How a nanobody's side chains meet a helical target surface: worked questions

The surface this nanobody covers is mostly helical, with a few loop residues at its edge. It offers greasy and aromatic side chains alongside acidic ones, so a binder meets both oily and charged ground. The target is a Leifsonia protein annotated as an antitoxin Xre/MbcA/ParS-like toxin-binding domain-containing protein. Structures and changes in binding alike are computed here; none was measured.

Target sequence: MAPRGKDKEVIWLAQCLLDGIGASLLSRLAGTESPLGAYVWPEWGDPGPDAAEAARVRVAYDVWKMLAPRRGDDWVVEWLMTPNPVVGRRPADAIAADDFAGVLQAAQFVRDGDALDDPDEDEEYEEEL
Starting nanobody: QVQLVESGGGLVQPGGSLRLSCVDSRSSFSDSTMNWYRQAPGKERELVAALFIRGDTVYADSVKGRFTISRDNAKNTVYLQMRDLKPEDTAVYYCNLRERGAREYGPWGQGTQVTVSS

The two are predicted to dock like this:
Amino acid sequence: MAPRGKDKEVIWLAQCLLDGIGASLLSRLAGTESPLGAYVWPEWGDPGPDAAEAARVRVAYDVWKMLAPRRGDDWVVEWLMTPNPVVGRRPADAIAADDFAGVLQAAQFVRDGDALDDPDEDEEYEEEL
Amino acid sequence: QVQLVESGGGLVQPGGSLRLSCVDSRSSFSDSTMNWYRQAPGKERELVAALFIRGDTVYADSVKGRFTISRDNAKNTVYLQMRDLKPEDTAVYYCNLRERGAREYGPWGQGTQVTVSS
Repeated sequence: MAPRGKDKEVIWLAQCLLDGIGASLLSRLAGTESPLGAYVWPEWGDPGPDAAEAARVRVAYDVWKMLAPRRGDDWVVEWLMTPNPVVGRRPADAIAADDFAGVLQAAQFVRDGDALDDPDEDEEYEEEL
Repeated sequence: QVQLVESGGGLVQPGGSLRLSCVDSRSSFSDSTMNWYRQAPGKERELVAALFIRGDTVYADSVKGRFTISRDNAKNTVYLQMRDLKPEDTAVYYCNLRERGAREYGPWGQGTQVTVSS
């Protein structure tokens, strides 16, 4: 049985994603039929996310936190909706299908490439006196 | 503490229209999620419409196609245009805002009464 409940952390993660990637994409990757489901769990009186929805939100949040600080929210939205050869489909659709490993690996590859090209490693030495 | 001010409610016949307004003078207005809720006597408060930071909108199924949420950042105002009103739309309507990154919504205003009476 997949319990439903008011998991405050997952609801918070969903709200952060809502702000970052928008309602339509969040609903798609969480697998809800209504955009209101994930965003109104504490407000609507619904029982809240089930375990599968919670897992999808957590993975989507991890991807967003991994990529958005350097790439920005718009880039991450496009990335999630663009077919990805490592994933074999759109990362958002893979998340909705509970196929997380390829998505996390693809996101890690982007972040590892960003770290190799990170100008902060070359510019971190600043004279702060 | 900034107080939201709702207005535009009233008594209308079924099939009528009203436009609700919500004014908030906070400087973070343009970087907030905007919501309209309603609460009928003896019932829990329910979300009616939301306008998210990225511009997406969502509506409760009971109001889709009849209600439209919008905002005017220059006037710090959120609107709820209600058309084809029905007796079940009778409630006190509240707006509320959640700033980007905030864990909780701000305080509630006193609301505006909408009564749809045959």

Both chains are numbered sequentially as shown, so the nanobody numbers follow no standard antibody scheme. In the starting model, the binder's Phe52 (CDR2) lies against the target's Leu18, Ala23 and Tyr39. Binder Arg54 (CDR2) and Arg98 (CDR3) form salt bridges with target Asp74 and Asp19. Binder Arg103 (CDR3) covers target Trp12, and framework Leu47 and Ala60 sit on target Trp44. This design is the first running best; each round below is compared with the running best at that point.

Round 1. Evaluate F52W + R54L + R100H: better binder, worse binder, or equivalent? Prediction: Far worse binder. In the running best, Arg54 pairs with target Asp74, hydrogen-bonds to the backbone of Gly20 and touches Ile21, while Arg100 (CDR3) only grazes Asp19 and Asp73. The variant has no reliable modelled pose, so its new contacts can't be read. A likely contributor is leucine's lack of charge opposite Asp74, but the three mutations can't be separated. The starting design remains the running best.

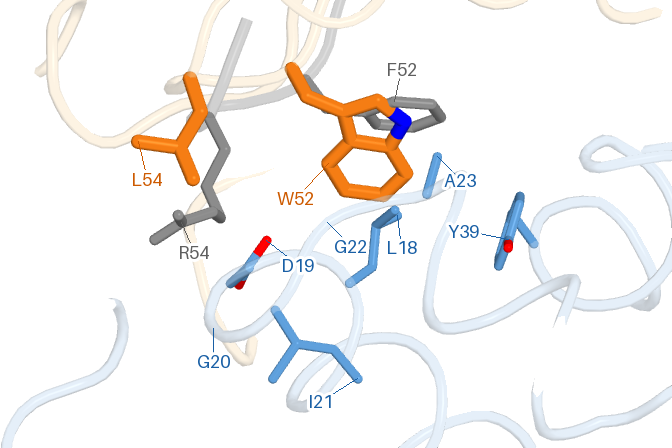
F52W and R54L, with the variant laid onto the earlier design's pose: old side chains gray, new ones orange, and target residues including Leu18, Ala23 and Tyr39 blue. The close-ups each come from a single predicted structure, whose polar contacts are dashed; the text counts only contacts that most of the models share.

Round 2. Does the T33N + A102F variant retain less affinity for the target than the running best? Prediction: No, it holds more. Thr33 (CDR1) only grazes target Asp19; Asn33 hydrogen-bonds to it, which probably helps. Phe102 (CDR3) still makes only light contact, now with Gln15 as well as Trp12. Elsewhere, Arg100 gains a hydrogen bond to the backbone of Asp19, while Asp56 (CDR2) loses one to the backbone of Ala23. The gain belongs to the pair, and this variant becomes the running best.

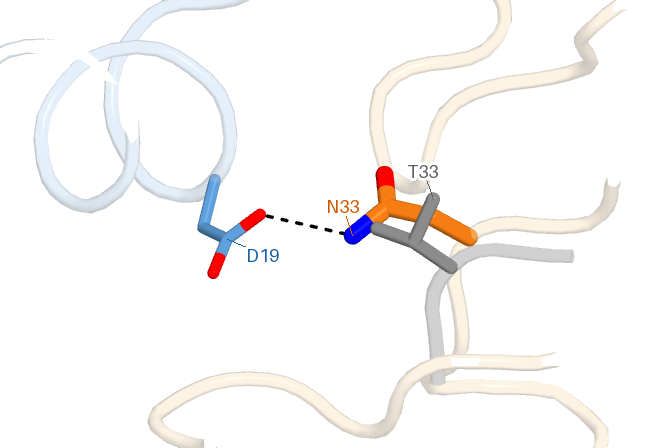
T33N beside target Asp19.

Round 3. Evaluate the effect of D56L + R103I on the affinity of the binder for the target. Prediction: Affinity decreases sharply. In the running best, Asp56 touches target Ala23 and hydrogen-bonds to both the side chain and the backbone of Ser24. Arg103 covers Trp12, and its backbone hydrogen-bonds to Gln15. The variant's pose is too uncertain to show what replaces these. Leucine's side chain can't hydrogen-bond to Ser24, a plausible part of the loss. The running best stands.

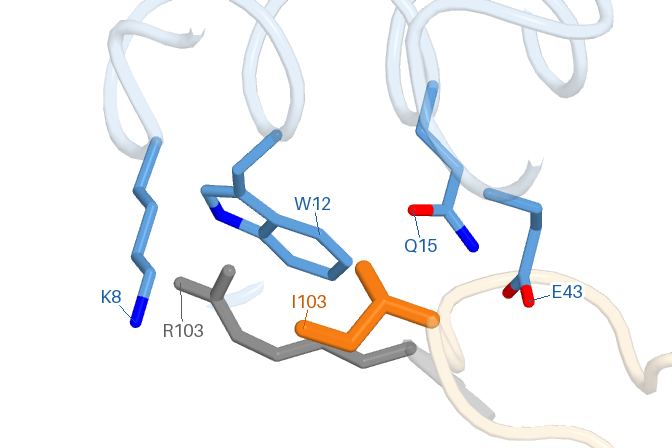
R103I, with the variant laid onto the earlier design's pose, near target Lys8, Trp12, Gln15 and Glu43.

Round 4. So if I introduce S28N + N33T + F102S, does binding go down? Prediction: Yes, it drops. Position 28 (CDR1) has no steady target contact before or after. Thr33 keeps a hydrogen bond to target Asp19, so that bond can't account for the result. Ser102 loses the light touch on Gln15, and Phe52 comes away from Ala23, yet Asp56 regains a bond to the backbone of Ala23 and Val58 (CDR2) reaches Trp41. The contacts give no clear explanation. The running best is unchanged.

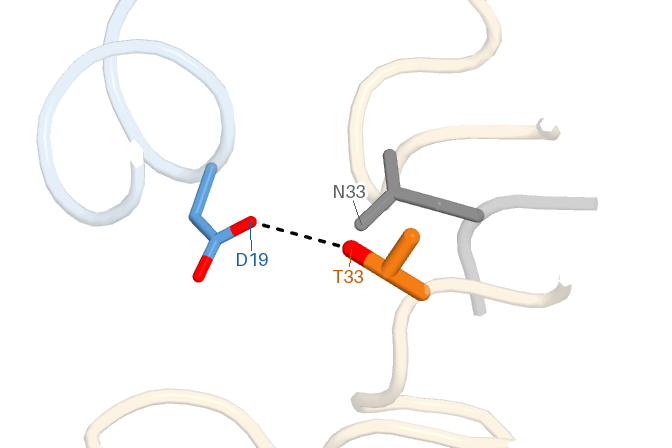
N33T beside target Asp19.

Round 5. Could you kindly advise me whether S28N + N33L + F102A weakens or strengthens the grip of this binder on the target? Prediction: Weakens it. Leu33 swaps the hydrogen bond to target Asp19 for contact with Trp41. Ala102 only grazes Trp12, and position 28 again has no steady contact. Asp56 gains a bond to the backbone of Ala23, which evidently doesn't compensate. Leucine's side chain is nonpolar, so it probably suits acidic Asp19 poorly. The running best carries forward.

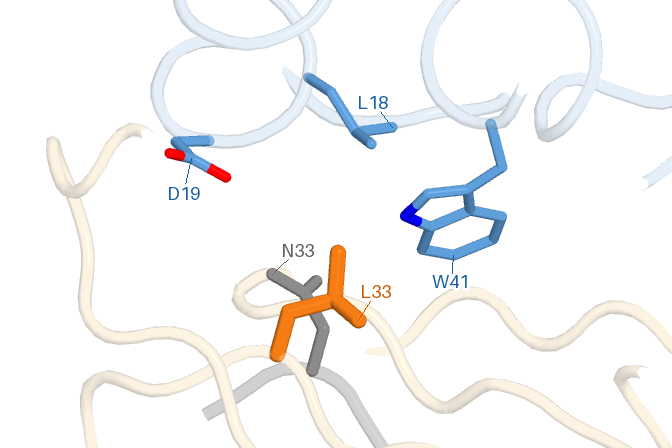
N33L near target Leu18, Asp19 and Trp41.

Round 6. Evaluate F52R + R103K: better binder, worse binder, or equivalent? Prediction: Worse binder. Arg52 gains a salt bridge with target Asp19 and a hydrogen bond to the backbone of Gln15, and it keeps Leu18. It gives up Ala23 and Tyr39. Lys103 still covers Trp12 but loses the backbone bond to Gln15, and framework Tyr37 leaves Trp44. Perhaps the new charge doesn't repay the lost greasy contact of Phe52, though R103K may share the blame. The running best is kept.

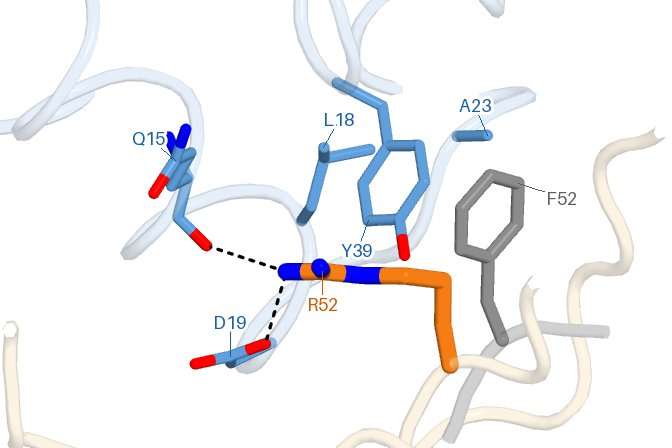
F52R near target Gln15, Leu18, Asp19, Ala23 and Tyr39.

Round 7. Does the I53Y + D56P + R98L variant retain less affinity for the target than the running best? Prediction: Yes, it retains far less. Before the change, Ile53 (CDR2) rests on target Asp19, Asp56 bonds to Ser24, and Arg98 touches Gln15 while forming a salt bridge with Asp19. No dependable pose is modelled afterwards. Leucine can't replace the charge of Arg98, which may matter, but three mutations arrive together. The running best holds its place.

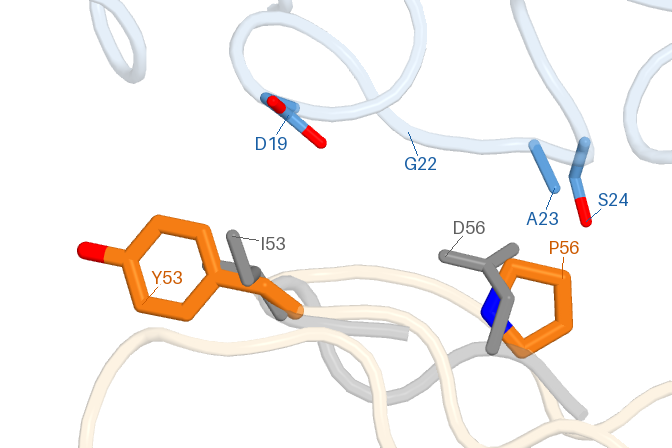
I53Y and D56P, with the variant laid onto the earlier design's pose, near target Asp19, Gly22, Ala23 and Ser24.

Round 8. Evaluate the effect of R98Y + R103F on the affinity of the binder for the target. Prediction: Affinity decreases sharply. Both positions are in CDR3. Arg98 supplies the salt bridge with target Asp19; Arg103 covers Trp12. The variant's placement is unreliable, so the fate of each contact is unknown. Neutral tyrosine can't form that salt bridge, a reasonable suspect, and the result doesn't show how Phe103 would fare alone. The running best is retained.

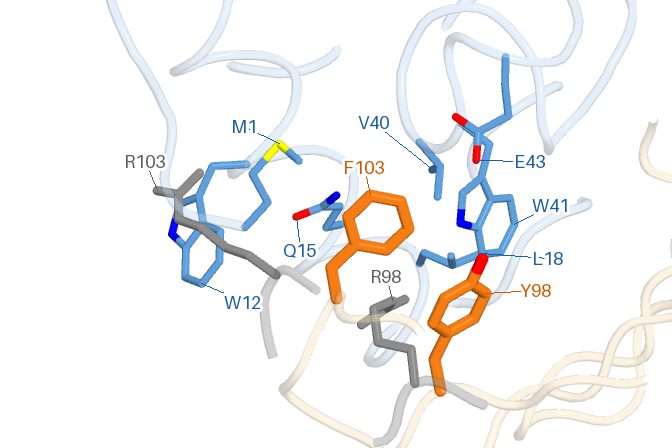
R98Y and R103F near target residues including Trp12, Gln15, Leu18 and Trp41.

Round 9. So if I introduce N33T + F102S + R103P, does binding go down? Prediction: Yes, it drops. Here Thr33 merely grazes target Asp19, without the hydrogen bond Asn33 makes. Ser102 loses its light touch on Gln15. Pro103 still sits on Trp12, but the backbone bond to Gln15 is gone. Asp56 gains a bond to the backbone of Ala23. Fewer polar links to Asp19 and Gln15 may explain the drop, without saying which mutation matters most. The running best remains.

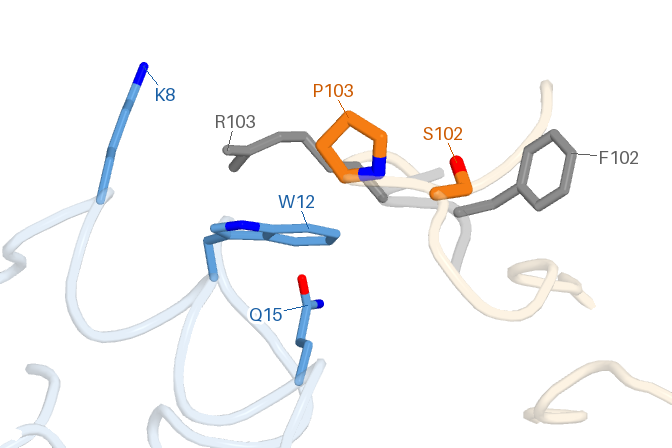
F102S and R103P near target Lys8, Trp12 and Gln15.

Round 10. Could you kindly advise me whether D56E + V58L + R103Y weakens or strengthens the grip of this binder on the target? Prediction: Strengthens it. Glu56 keeps Asp56's contact with Ala23 and its bonds to Ser24, and adds a hydrogen bond to the backbone of Ala23. Leu58 stays on Pro35 and trades Leu36 for Tyr39. Tyr103 keeps Trp12 and the backbone bond to Gln15 while adding Ile11; its aromatic ring plausibly suits that greasy spot. Credit is shared among all three. This variant becomes the running best.

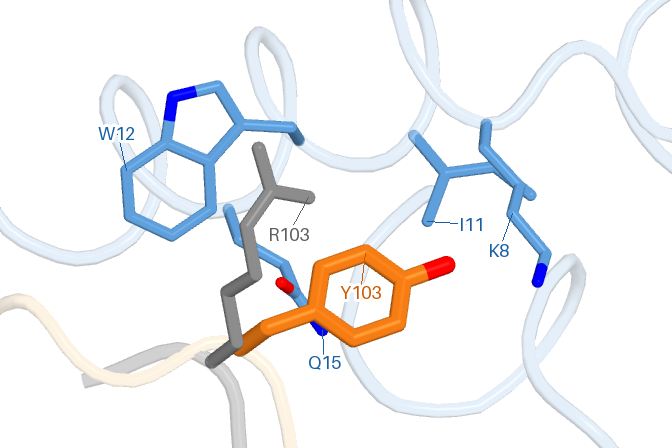
R103Y near target Lys8, Ile11, Trp12 and Gln15.

Round 11. Evaluate N33I + M34A + G101S: better binder, worse binder, or equivalent? Prediction: Far worse binder. Asn33 holds target Asp19 by a hydrogen bond; Met34 (CDR1) has no steady target contact, and Gly101 (CDR3) only grazes Trp12 and Asp19. The variant's pose is not trustworthy. Isoleucine's side chain can't replace the hydrogen bond, which may contribute, but the other two mutations remain possible causes. The running best is untouched.

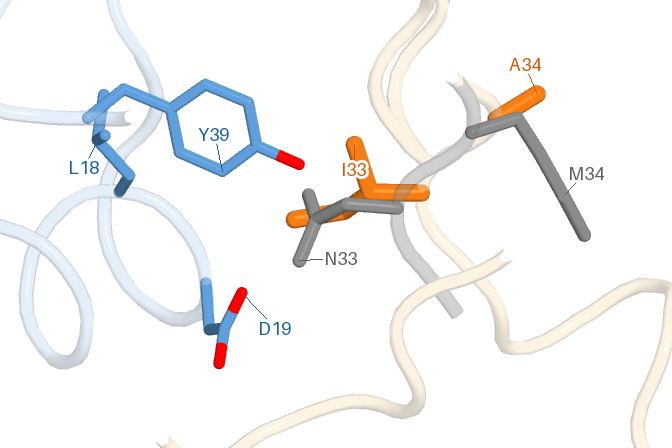
N33I and M34A near target Leu18, Asp19 and Tyr39.

Round 12. Does the R54H + E56T + F102M variant retain less affinity for the target than the running best? Prediction: Yes, it retains far less. Arg54 pairs with target Asp74 and bonds to the backbone of Gly20, while Glu56 bonds to Ala23 and Ser24. Phe102 adds only light contact. With no settled pose for the variant, the losses can't be traced. Histidine is smaller than arginine and less dependably charged, so a weaker partnership with Asp74 is one possibility. The running best stays put.

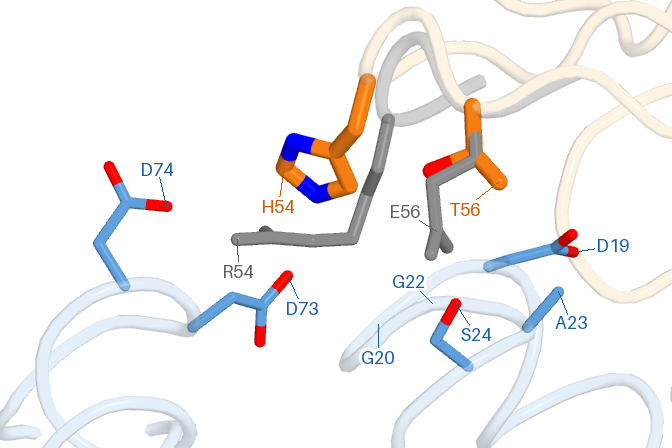
R54H and E56T, with the variant laid onto the earlier design's pose, near target residues including Gly20, Ala23, Ser24 and Asp74.

Round 13. Evaluate the effect of N33P + E56D on the affinity of the binder for the target. Prediction: Affinity decreases sharply. Pro33 touches target Asp19 but, having no polar side chain, loses the hydrogen bond. Asp56 keeps Ala23 and loses Ser24. The whole pose also shifts: Phe52 leaves Ala23 for Gln15 and Asp19, and framework Tyr37 and Arg45 leave Trp44 as Leu47 moves onto it. The shift blurs any single cause. The running best persists.

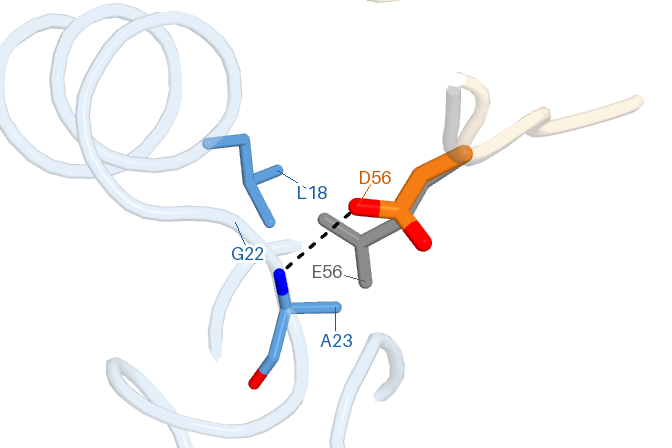
E56D near target Leu18, Gly22 and Ala23, with the old binder laid onto the new pose.

Round 14. So if I introduce R100F + Y103H, does binding go down? Prediction: Yes, it drops a long way. Phe100 rests on target Asp19 and Gly20 but loses Arg100's hydrogen bond to the backbone of Asp19. His103 keeps Trp12 and bonds to Gln15 through its side chain, losing Ile11 and the backbone bond. The pose shifts too, and framework Arg45 and Trp108 leave Trp44. Replacing a positive charge beside Asp19 with a neutral ring probably hurts. The running best survives.

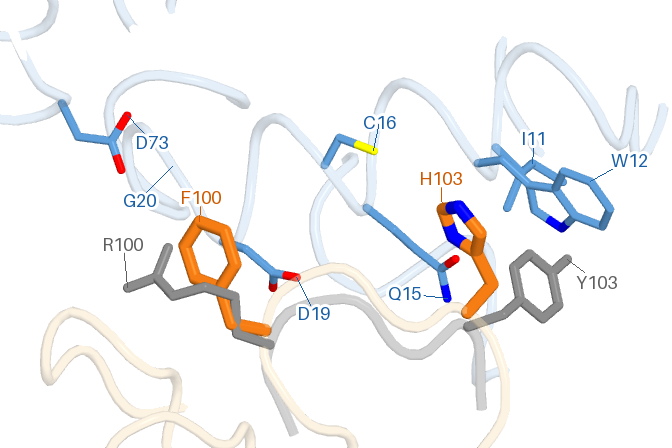
R100F and Y103H near target residues including Ile11, Trp12, Gln15 and Asp19.

Round 15. Could you kindly advise me whether E56D + Y103P weakens or strengthens the grip of this binder on the target? Prediction: Weakens it greatly. Asp56 still touches target Ala23 and bonds to Ser24, losing only the bond to Ala23's backbone. Pro103 keeps Trp12 but loses Ile11 and the backbone bond to Gln15, and Leu58 leaves Tyr39. Proline is smaller than tyrosine and not aromatic, a likely handicap beside Trp12 and Ile11. The running best is still the Round 10 variant.

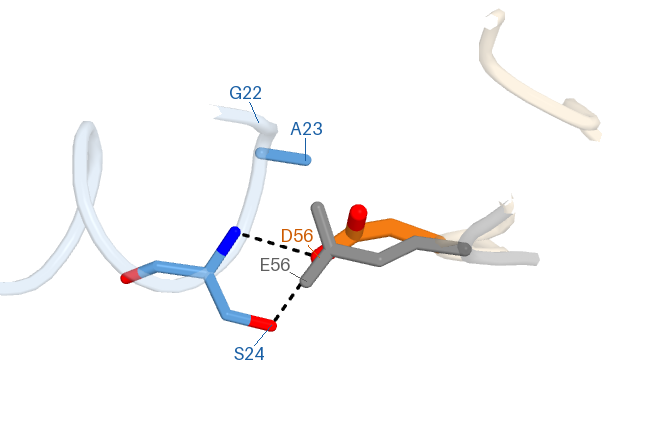
E56D near target Gly22, Ala23 and Ser24.

Round 16. Evaluate N33R + Y103W: better binder, worse binder, or equivalent? Prediction: Far worse binder. On paper much is gained: Arg33 forms a salt bridge with target Asp19, bonds to Gln15 and touches Leu18, while Trp103 covers Ile11, Trp12 and Gln15. Against that, the backbone bond to Gln15 disappears, Leu58 leaves Tyr39 and Trp108 leaves Trp44. These contacts don't account convincingly for so large a fall. The running best does not change.

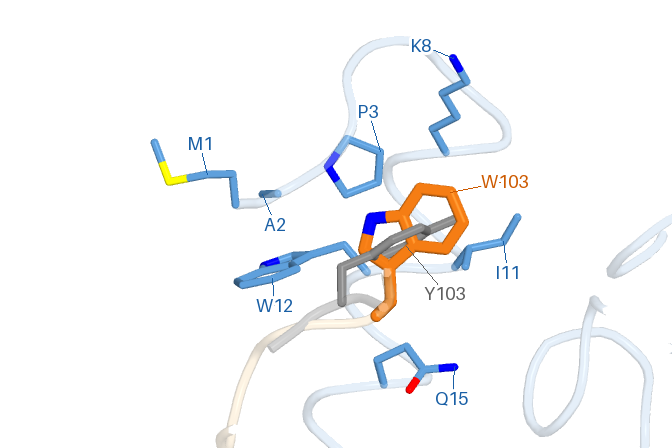
Y103W near target residues including Lys8, Ile11, Trp12 and Gln15.

The best design overall is the Round 10 variant, which carries T33N + A102F + D56E + V58L + R103Y relative to the start. It is predicted to bind far better than the starting nanobody, with moderate confidence in its modelled interface.

Final nanobody: QVQLVESGGGLVQPGGSLRLSCVDSRSSFSDSNMNWYRQAPGKERELVAALFIRGETLYADSVKGRFTISRDNAKNTVYLQMRDLKPEDTAVYYCNLRERGFYEYGPWGQGTQVTVSS

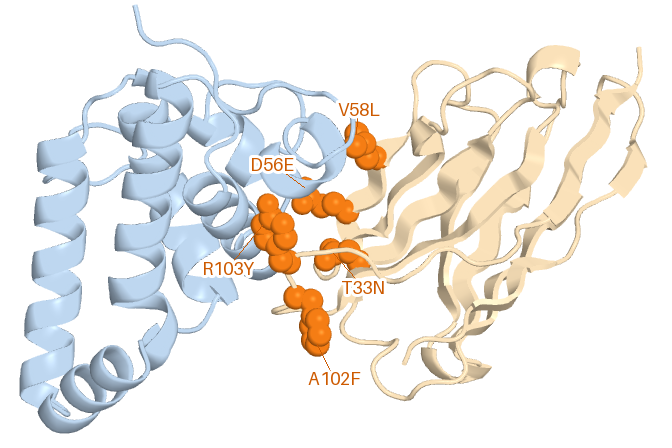
The whole final complex, with the target pale blue, the binder pale orange, and the side chains that differ from the start shown as orange spheres.

What does this target want from a binder? The predictions favor positive charge near its acidic residues: Arg54 for Asp74, and Arg98 and Arg100 for Asp19. Every variant that replaced one of these arginines fared far worse, though always alongside other mutations. Charge is no cure-all, since adding arginine at 33 or 52 also came with a loss.

At position 33, a small polar residue seems to suit Asp19. Asparagine is favored; threonine sometimes makes the same bond but appeared only in weaker designs, and leucine, isoleucine and proline all accompanied losses. At 52, keep phenylalanine on Leu18, Ala23 and Tyr39. At 56, an acidic side chain reaches Ala23 and Ser24, with glutamate tentatively ahead of aspartate; avoid leucine, proline and threonine.

At 103, tyrosine is favored over Trp12 and Ile11, along with the backbone bond to Gln15. Aromaticity alone may not suffice, because phenylalanine, histidine and tryptophan all appeared in far weaker variants. Leucine at 58 and phenylalanine at 102 belong to improved combinations, but their own shares are unknown. Framework Tyr37, Arg45, Leu47 and Trp108 were never mutated; the model places them around Trp44 and Tyr39, so preserving them is the cautious choice.